User: The target is tubulin-specific chaperone A from Eucestoda.

Target sequence: MADPRLRQLTIKGNIVKRIAKDRMKYEEELAGLITSQKELEVSGADAHAIKKAVELVDETRMMISDCNQRLTKAVADLELVIQESEGELNESQEFQNAKTIHQEVSAGDN

Starting minibinder sequence: DIAEEAFLILAADLEQLVGLQKHAERSYAYQSQIRDLRELIGRMGDPAAREEARERLREIEERAAQ

Structure prediction before any mutation:
Amino acid sequence: MADPRLRQLTIKGNIVKRIAKDRMKYEEELAGLITSQKELEVSGADAHAIKKAVELVDETRMMISDCNQRLTKAVADLELVIQESEGELNESQEFQNAKTIHQEVSAGDN
Amino acid sequence: DIAEEAFLILAADLEQLVGLQKHAERSYAYQSQIRDLRELIGRMGDPAAREEARERLREIEERAAQ
Repeated sequence: MADPRLRQLTIKGNIVKRIAKDRMKYEEELAGLITSQKELEVSGADAHAIKKAVELVDETRMMISDCNQRLTKAVADLELVIQESEGELNESQEFQNAKTIHQEVSAGDN
Repeated sequence: DIAEEAFLILAADLEQLVGLQKHAERSYAYQSQIRDLRELIGRMGDPAAREEARERLREIEERAAQ
């Protein structure tokens, strides 16, 4: 029977990587929405258009906050499996990939 | 199957995110997440799992369009 930790390292690593990508895409989207809001305010657009722009910005900030919460949990789950696997599975590609993902995401948050 | 487990986790995450947005389907991030879930479905080896995942994804898309 294959060691279930190899499978868990792969799944949890992929989840961390995906959530980090999602957060980055929401952050890119937020930057564009803030620029659009500023352009409407400078151009003297009506209050309804500005209110809608503010609502989109606020909504996207909530999505980023949710991604941060999910990423924190996903990283913690990955870290536990890494710790449980260290020493015994170090030679596996799954362990090395998971370590790399963990290091890259942790460095990006610093 | 790795694709099946990844799909279950990421689809559940997207379902909650869609519930937070009034205009989810206009988001580039949402569209990217949908595309990634479709890719995972294509990697599933079990036909029954693929059809079940397609049904769930369709439900997410309907929710996001409302």

All structures and binding outcomes discussed here are computed, not measured.

What happens with valine in place of Gln16, in the binder's first helix?

Expert: Predicted affinity falls. Gln16 lies against the target's Arg70 and hydrogen-bonds to it, which valine's side chain cannot do. The variant has no reliable bound model, so the cause is uncertain. The starting design remains the baseline, the best design so far.

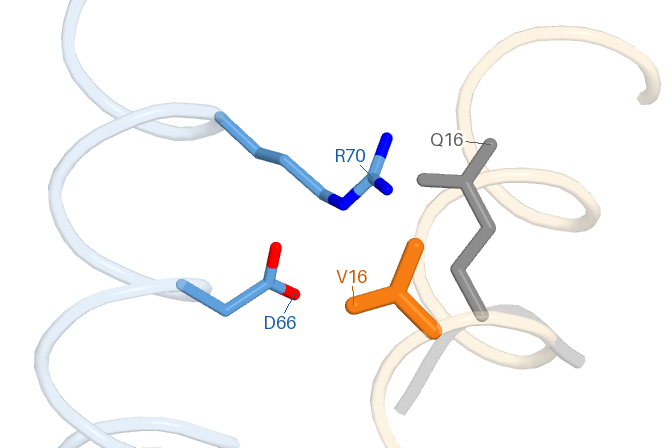
Valine in place of Gln16 near target Asp66 and Arg70, with the old side chain gray, the new one orange and target residues blue. Each close-up shows one of several predicted models, with close polar atoms joined by dashes; the discussion ignores those that don't recur across predictions.

User: And lysine in place of Glu5, in the same helix?

Expert: This is predicted to weaken binding. Glu5 touches the target's Ile11 and forms a salt bridge with its Arg7. The variant cannot be placed with confidence, plausibly because lysine sets a positive charge against that arginine. Glu5 stays.

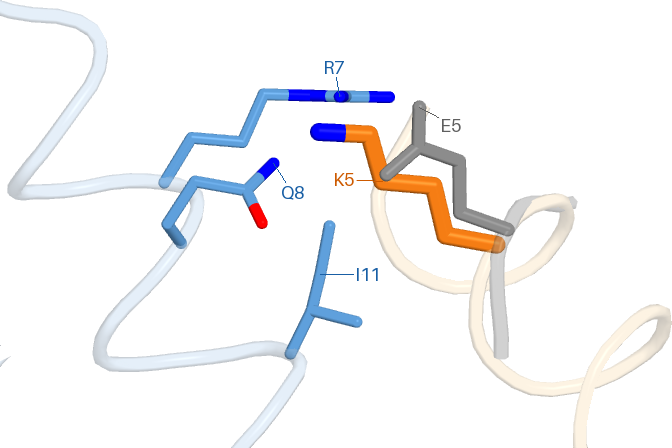
Lysine in place of Glu5, overlaid on the baseline pose, with target Arg7, Gln8 and Ile11.

User: What about proline in place of Tyr28, where the binder's second helix begins?

Expert: Computed binding goes up. Tyr28 hydrogen-bonds through its backbone to the target's Glu29, whereas proline rests against that residue. Proline often suits the first turn of a helix, so it may steady this end of the binding surface. The variant becomes the baseline.

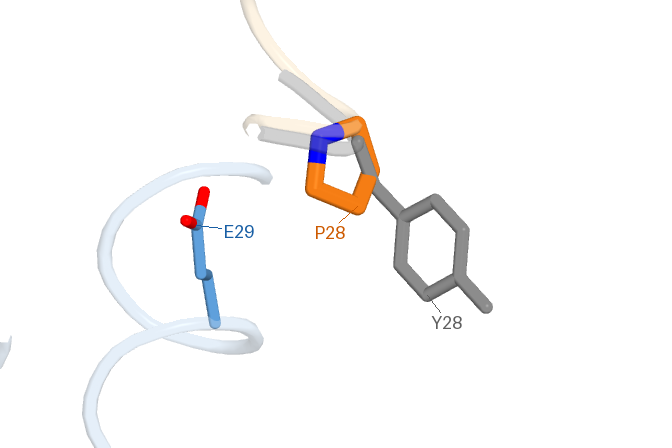
Proline in place of Tyr28, beside target Glu29.

User: How does proline in place of Lys22 fare, in the loop between those helices?

Expert: It outperforms the baseline in silico. Lys22's backbone hydrogen bond to the target's Glu59 gives way to packing by the proline ring. Nearby, binder His23 gains hydrogen bonds to Glu59 through backbone and side chain, and binder Gln21 gains one to target Tyr26. A stiffer loop may present these neighbors better. Pro22 is carried forward alongside Pro28.

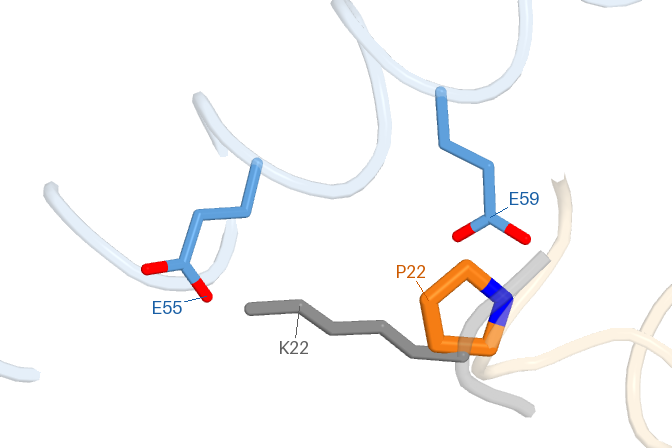
Proline in place of Lys22, with target Glu55 and Glu59.

User: What does glutamate in place of Gln16 do?

Expert: It brings a large predicted loss and is not kept. In this baseline Gln16 has no persistent contact with the target, and the variant yields no trustworthy pose, so contacts do not explain the result. Having the target's Arg70 nearby is not enough to make an acid favorable here.

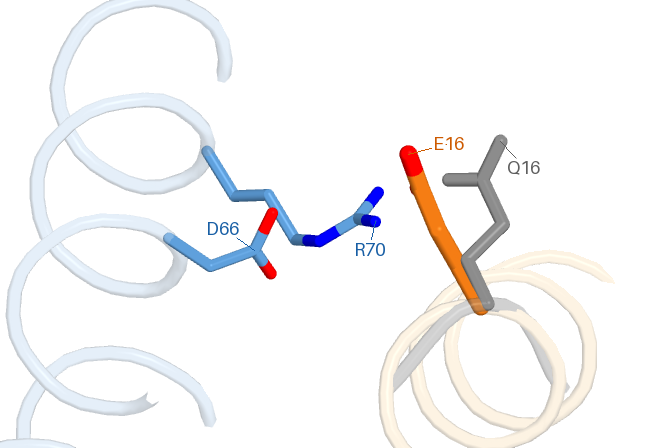
Glutamate in place of Gln16, overlaid on the baseline pose, with target Asp66 and Arg70.

User: And tyrosine in place of Ile2, at the start of the first helix?

Expert: Predicted affinity falls sharply. Ile2 nestles against the target's Thr10 and Ile11, while the tyrosine variant finds no convincing bound arrangement. The long aromatic side chain may fit poorly where a compact, branched one sits well. The baseline keeps isoleucine.

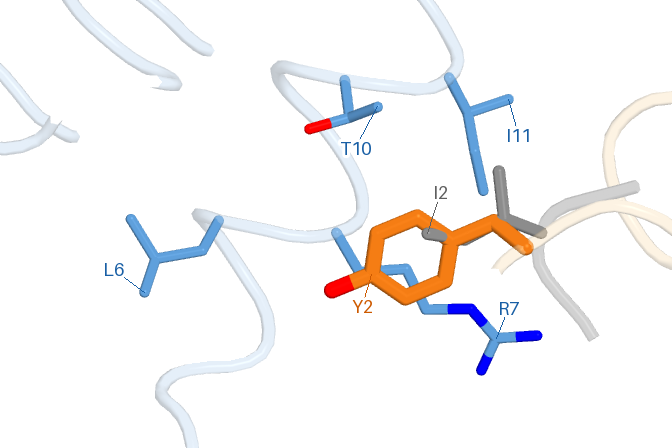
Tyrosine in place of Ile2, with target Leu6, Arg7, Thr10 and Ile11.

User: What about aspartate in place of Ser32, in the second helix?

Expert: Computed binding goes down steeply, so serine stays. Ser32 sits against the target's Lys25. Aspartate might seem a natural partner for that lysine, but no dependable complex emerges. Its greater size or the cost of partly burying a charge could be responsible, though the contacts do not settle it.

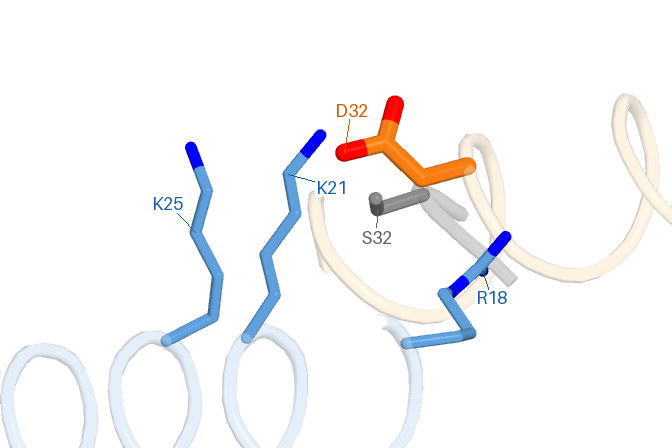
Aspartate in place of Ser32, with target Arg18, Lys21 and Lys25.

User: How does arginine in place of Leu10 do, midway along the first helix?

Expert: It underperforms badly in silico and is set aside. Leu10 lies against the target's Ile15 and Arg18. Arginine would bring positive charge to a hydrophobic contact right beside another arginine, a likely reason why the variant has no well-defined position on the target.

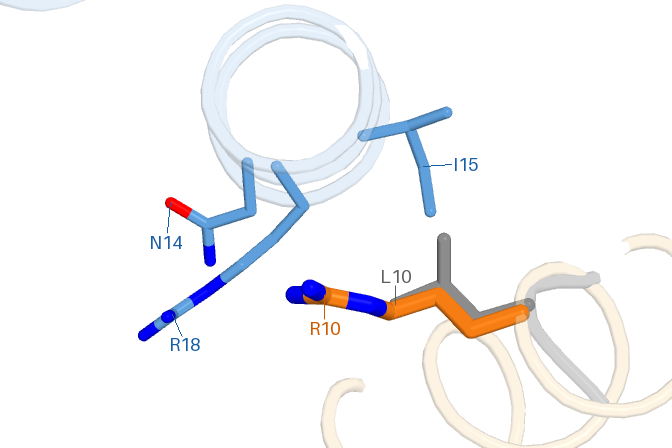
Arginine in place of Leu10, overlaid on the baseline pose, with target Asn14, Ile15 and Arg18.

User: And leucine in place of Glu5?

Expert: This is predicted to weaken binding greatly. Glu5 still pairs with the target's Arg7 and touches its Ile11, and the variant cannot be placed reliably. Leucine could in principle suit the isoleucine, but, like lysine, it cannot supply the salt bridge. Both results suggest that the negative charge matters, and Glu5 is retained.

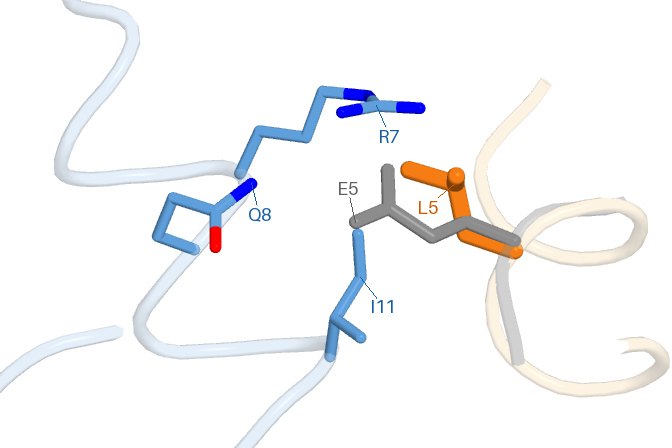
Leucine in place of Glu5, overlaid on the baseline pose, with target Arg7, Gln8 and Ile11.

User: What happens with tryptophan in place of Asp36, in the second helix?

Expert: There is a large predicted loss. Asp36 forms salt bridges with the target's Arg18 and Lys21, despite the like charge of target Asp22 nearby. With tryptophan, the binding mode is unresolved. Removing those charge pairs while adding a bulky ring probably outweighs any relief from repulsion. Asp36 stays.

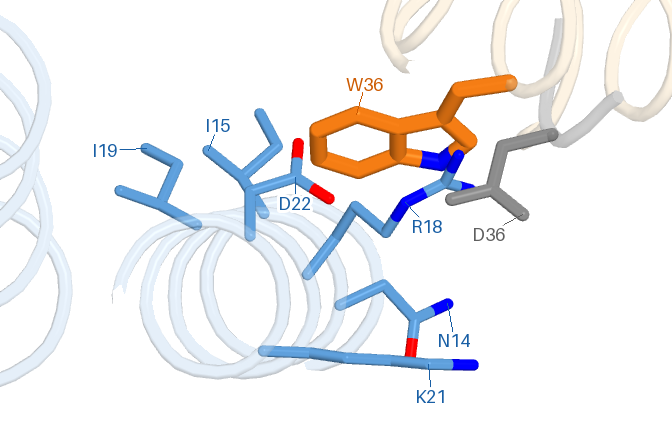
Tryptophan in place of Asp36, with target residues including Arg18, Lys21 and Asp22.

User: What about phenylalanine in place of Ala24, in the loop?

Expert: Predicted affinity falls a long way. Ala24 only grazes the target's Glu59, while phenylalanine reaches its Tyr26 and Met63, and binder Gln33 gains a hydrogen bond to target Asp22. However, binder Gln21 loses its hydrogen bond to Tyr26, and Glu59 loses both its packing with binder Pro22 and its backbone hydrogen bond from binder His23. Accommodating the ring appears to cost the loop more than it adds, and alanine is kept.

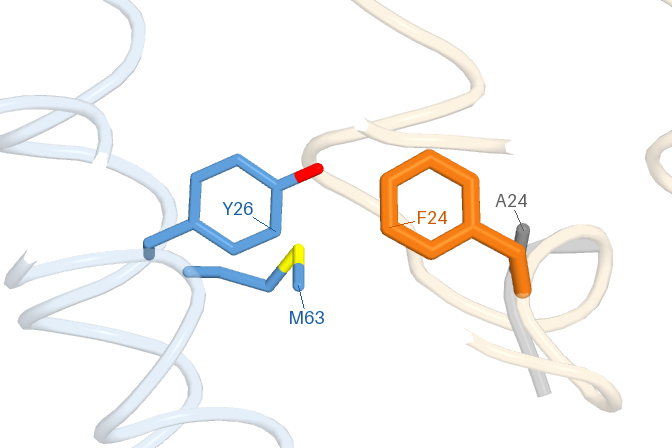
Phenylalanine in place of Ala24, with target Tyr26 and Met63.

User: And glutamate in place of Ala6, in the first helix?

Expert: Predicted affinity rises sharply. Alanine scarcely reaches the target's Ile15, whereas glutamate lies along its Ile11, Asn14 and Ile15 and hydrogen-bonds to Asn14. The larger side chain seems to fill space that alanine leaves empty. Glu6 joins the two prolines in the baseline.

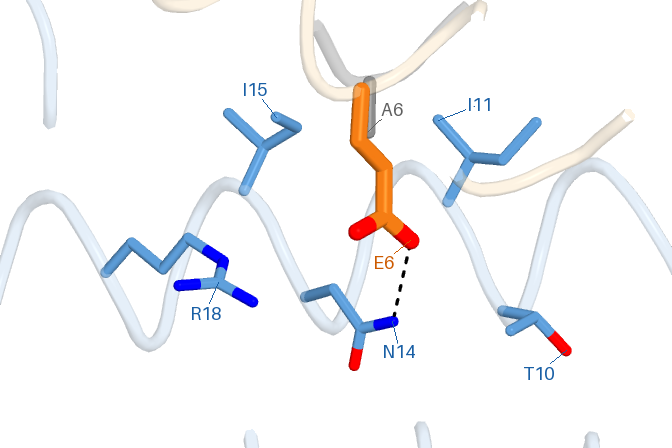
Glutamate in place of Ala6, with target residues including Ile11, Asn14 and Ile15.

User: How does leucine in place of Ala29 fare, early in the binder's second helix?

Expert: It underperforms by a wide margin in silico. Ala29 tucks against the target's Lys25 and Tyr26, and its backbone hydrogen-bonds to target Glu29. The variant gives no credible pose, possibly because the helices approach too closely here to admit leucine. Alanine remains.

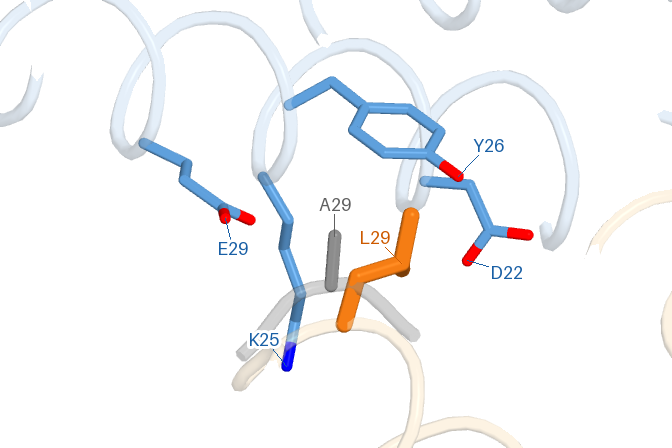
Leucine in place of Ala29, with target Asp22, Lys25, Tyr26 and Glu29.

User: What does glutamate in place of Arg26 do, in the binder's loop?

Expert: It is predicted to strengthen binding. Arg26 merely brushes the target's Leu56, while glutamate forms a salt bridge with its Lys52. Reversing the charge probably helps by giving that lysine a complementary partner. Glu26 enters the baseline.

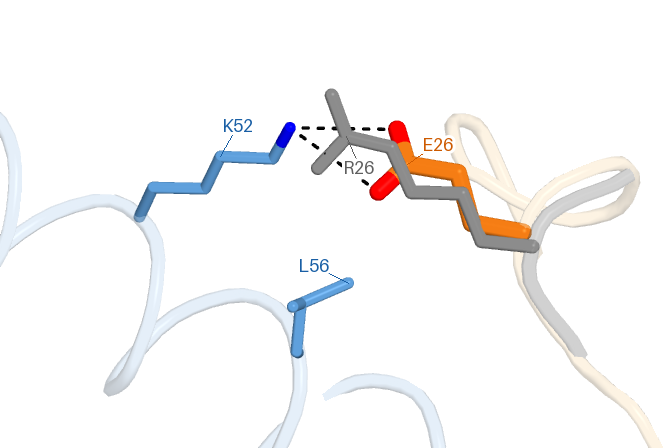
Glutamate in place of Arg26, with target Lys52 and Leu56.

User: And glutamate in place of Ala48, in the third helix?

Expert: Computed binding is about the same. Neither residue makes a lasting contact with the target, which fits a position outside the interface. The replacement is not carried forward.

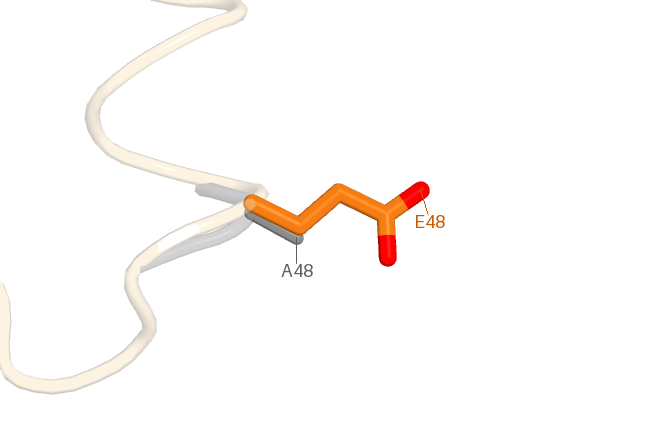
Glutamate in place of Ala48, with no target residue close enough to be drawn.

User: What about arginine in place of Pro28?

Expert: The result is a predicted loss. Proline rests on the target's Glu29; arginine forms a salt bridge with it and reaches target Tyr26 and Met63, but the binder shifts. In the second helix, Ala29 now meets target Met63, Ser32 hydrogen-bonds to target Tyr26, and Gln33 touches target Arg70. In the first, Leu10, Asp13 and Leu17 lose their packing against target Arg18, Arg70 and Met63, respectively. The new contacts apparently fail to repay those losses, so Pro28 stays.

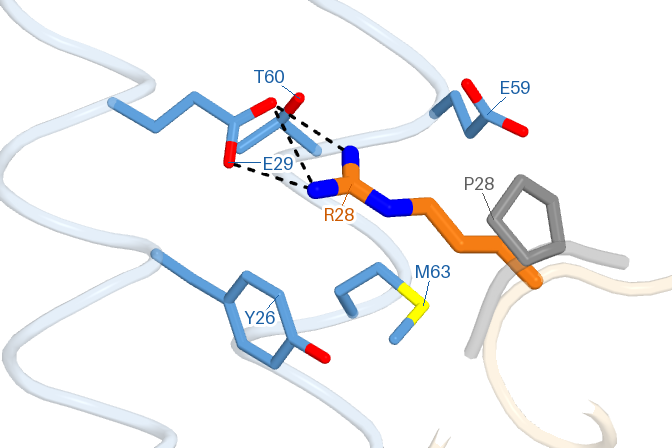
Arginine in place of Pro28, with the old binder overlaid on the new pose near target Tyr26, Glu29 and Met63.

User: How does tyrosine in place of His23 do, in the loop?

Expert: Predicted affinity holds roughly steady. His23 lies against the target's Glu55, Leu56 and Glu59, hydrogen-bonding to Glu59 through side chain and backbone. Tyrosine keeps the backbone bond, packs against target Lys52, Leu56 and Glu59, and hydrogen-bonds to Glu55 instead, while binder Pro22 loses touch with Glu59. The exchange seems about even, and the baseline keeps histidine.

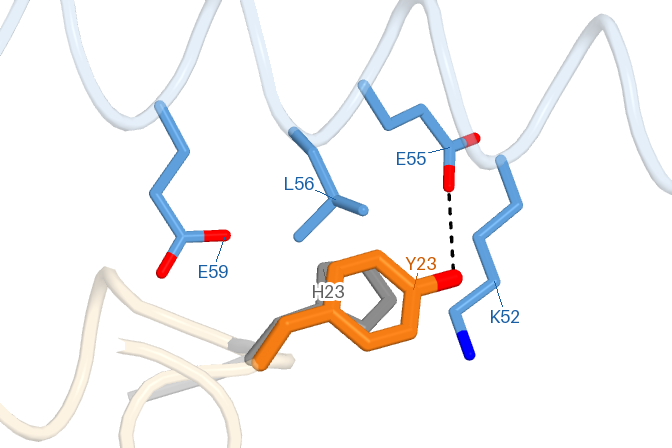
Tyrosine in place of His23, with target Lys52, Glu55, Leu56 and Glu59.

User: And valine in place of Glu6?

Expert: Computed binding is essentially unchanged. Valine covers the same target residues, Ile11, Asn14 and Ile15, without the hydrogen bond to Asn14. This suggests that glutamate's advantage over alanine comes mainly from filling the space, with neither its charge nor that bond being essential. Glu6 is retained.

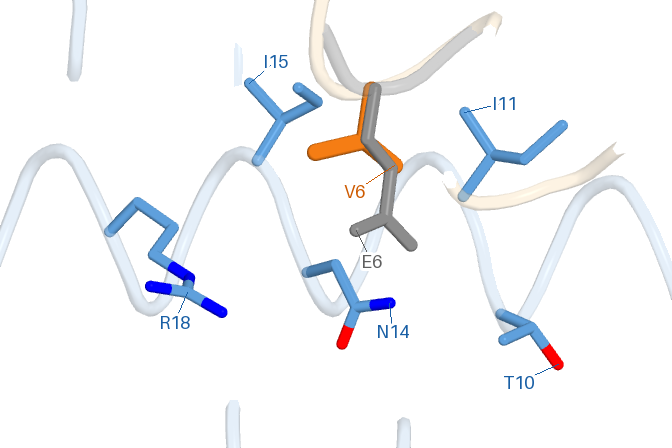
Valine in place of Glu6, with target residues including Ile11, Asn14 and Ile15.

User: Which design comes out best overall?

Expert: It is the one with glutamate in place of both Ala6 and Arg26, and proline in place of both Lys22 and Tyr28. It far outperforms the starting design in silico, and its interface is predicted with confidence.

Its sequence is: DIAEEEFLILAADLEQLVGLQPHAEESPAYQSQIRDLRELIGRMGDPAAREEARERLREIEERAAQ

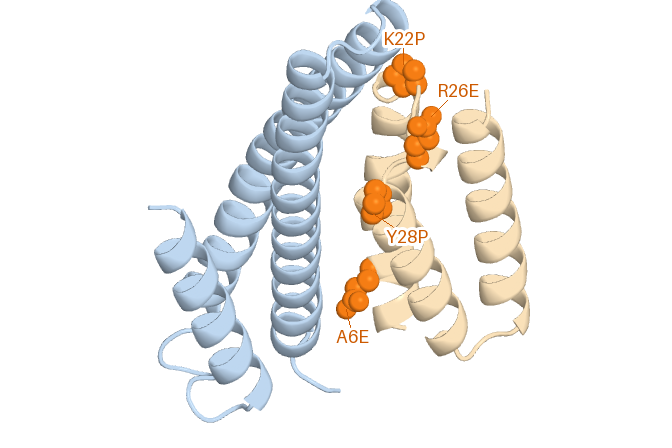
The whole final complex, with the target pale blue, the binder pale orange and side chains that differ from the start as orange spheres.

User: What does this target want from a binder?

Expert: The predictions favor two helices and their connecting loop, combining close packing with matched charges. On the binder's first helix, aliphatic side chains at positions 2, 9 and 10 cover the patch around target Ile11 and Ile15, and Leu17 meets target Met63. Position 6 favors more bulk than alanine, with glutamate and valine serving about equally.

Acidic binder residues pair with the target's basic ones: Glu5 with Arg7, Asp13 with Arg70, Glu26 with Lys52, and Asp36 with Arg18 and Lys21. The roles of binder Ile9, Asp13 and Leu17 rest on modelled contacts alone.

In and around the loop, the predictions favor proline at 22 and 28, and histidine or tyrosine at 23 against target Glu59. Small residues fare better than the larger ones tried at binder positions 24, 29 and 32, and glutamine is preferred at 16 for reasons the contacts leave unclear.

They argue against positive charge at binder positions 5 and 10, removing the acids at 5 and 36, and a large ring at 2. They also disfavor phenylalanine at 24 and arginine at 28, which make new contacts at the expense of those the rest of the binder already holds.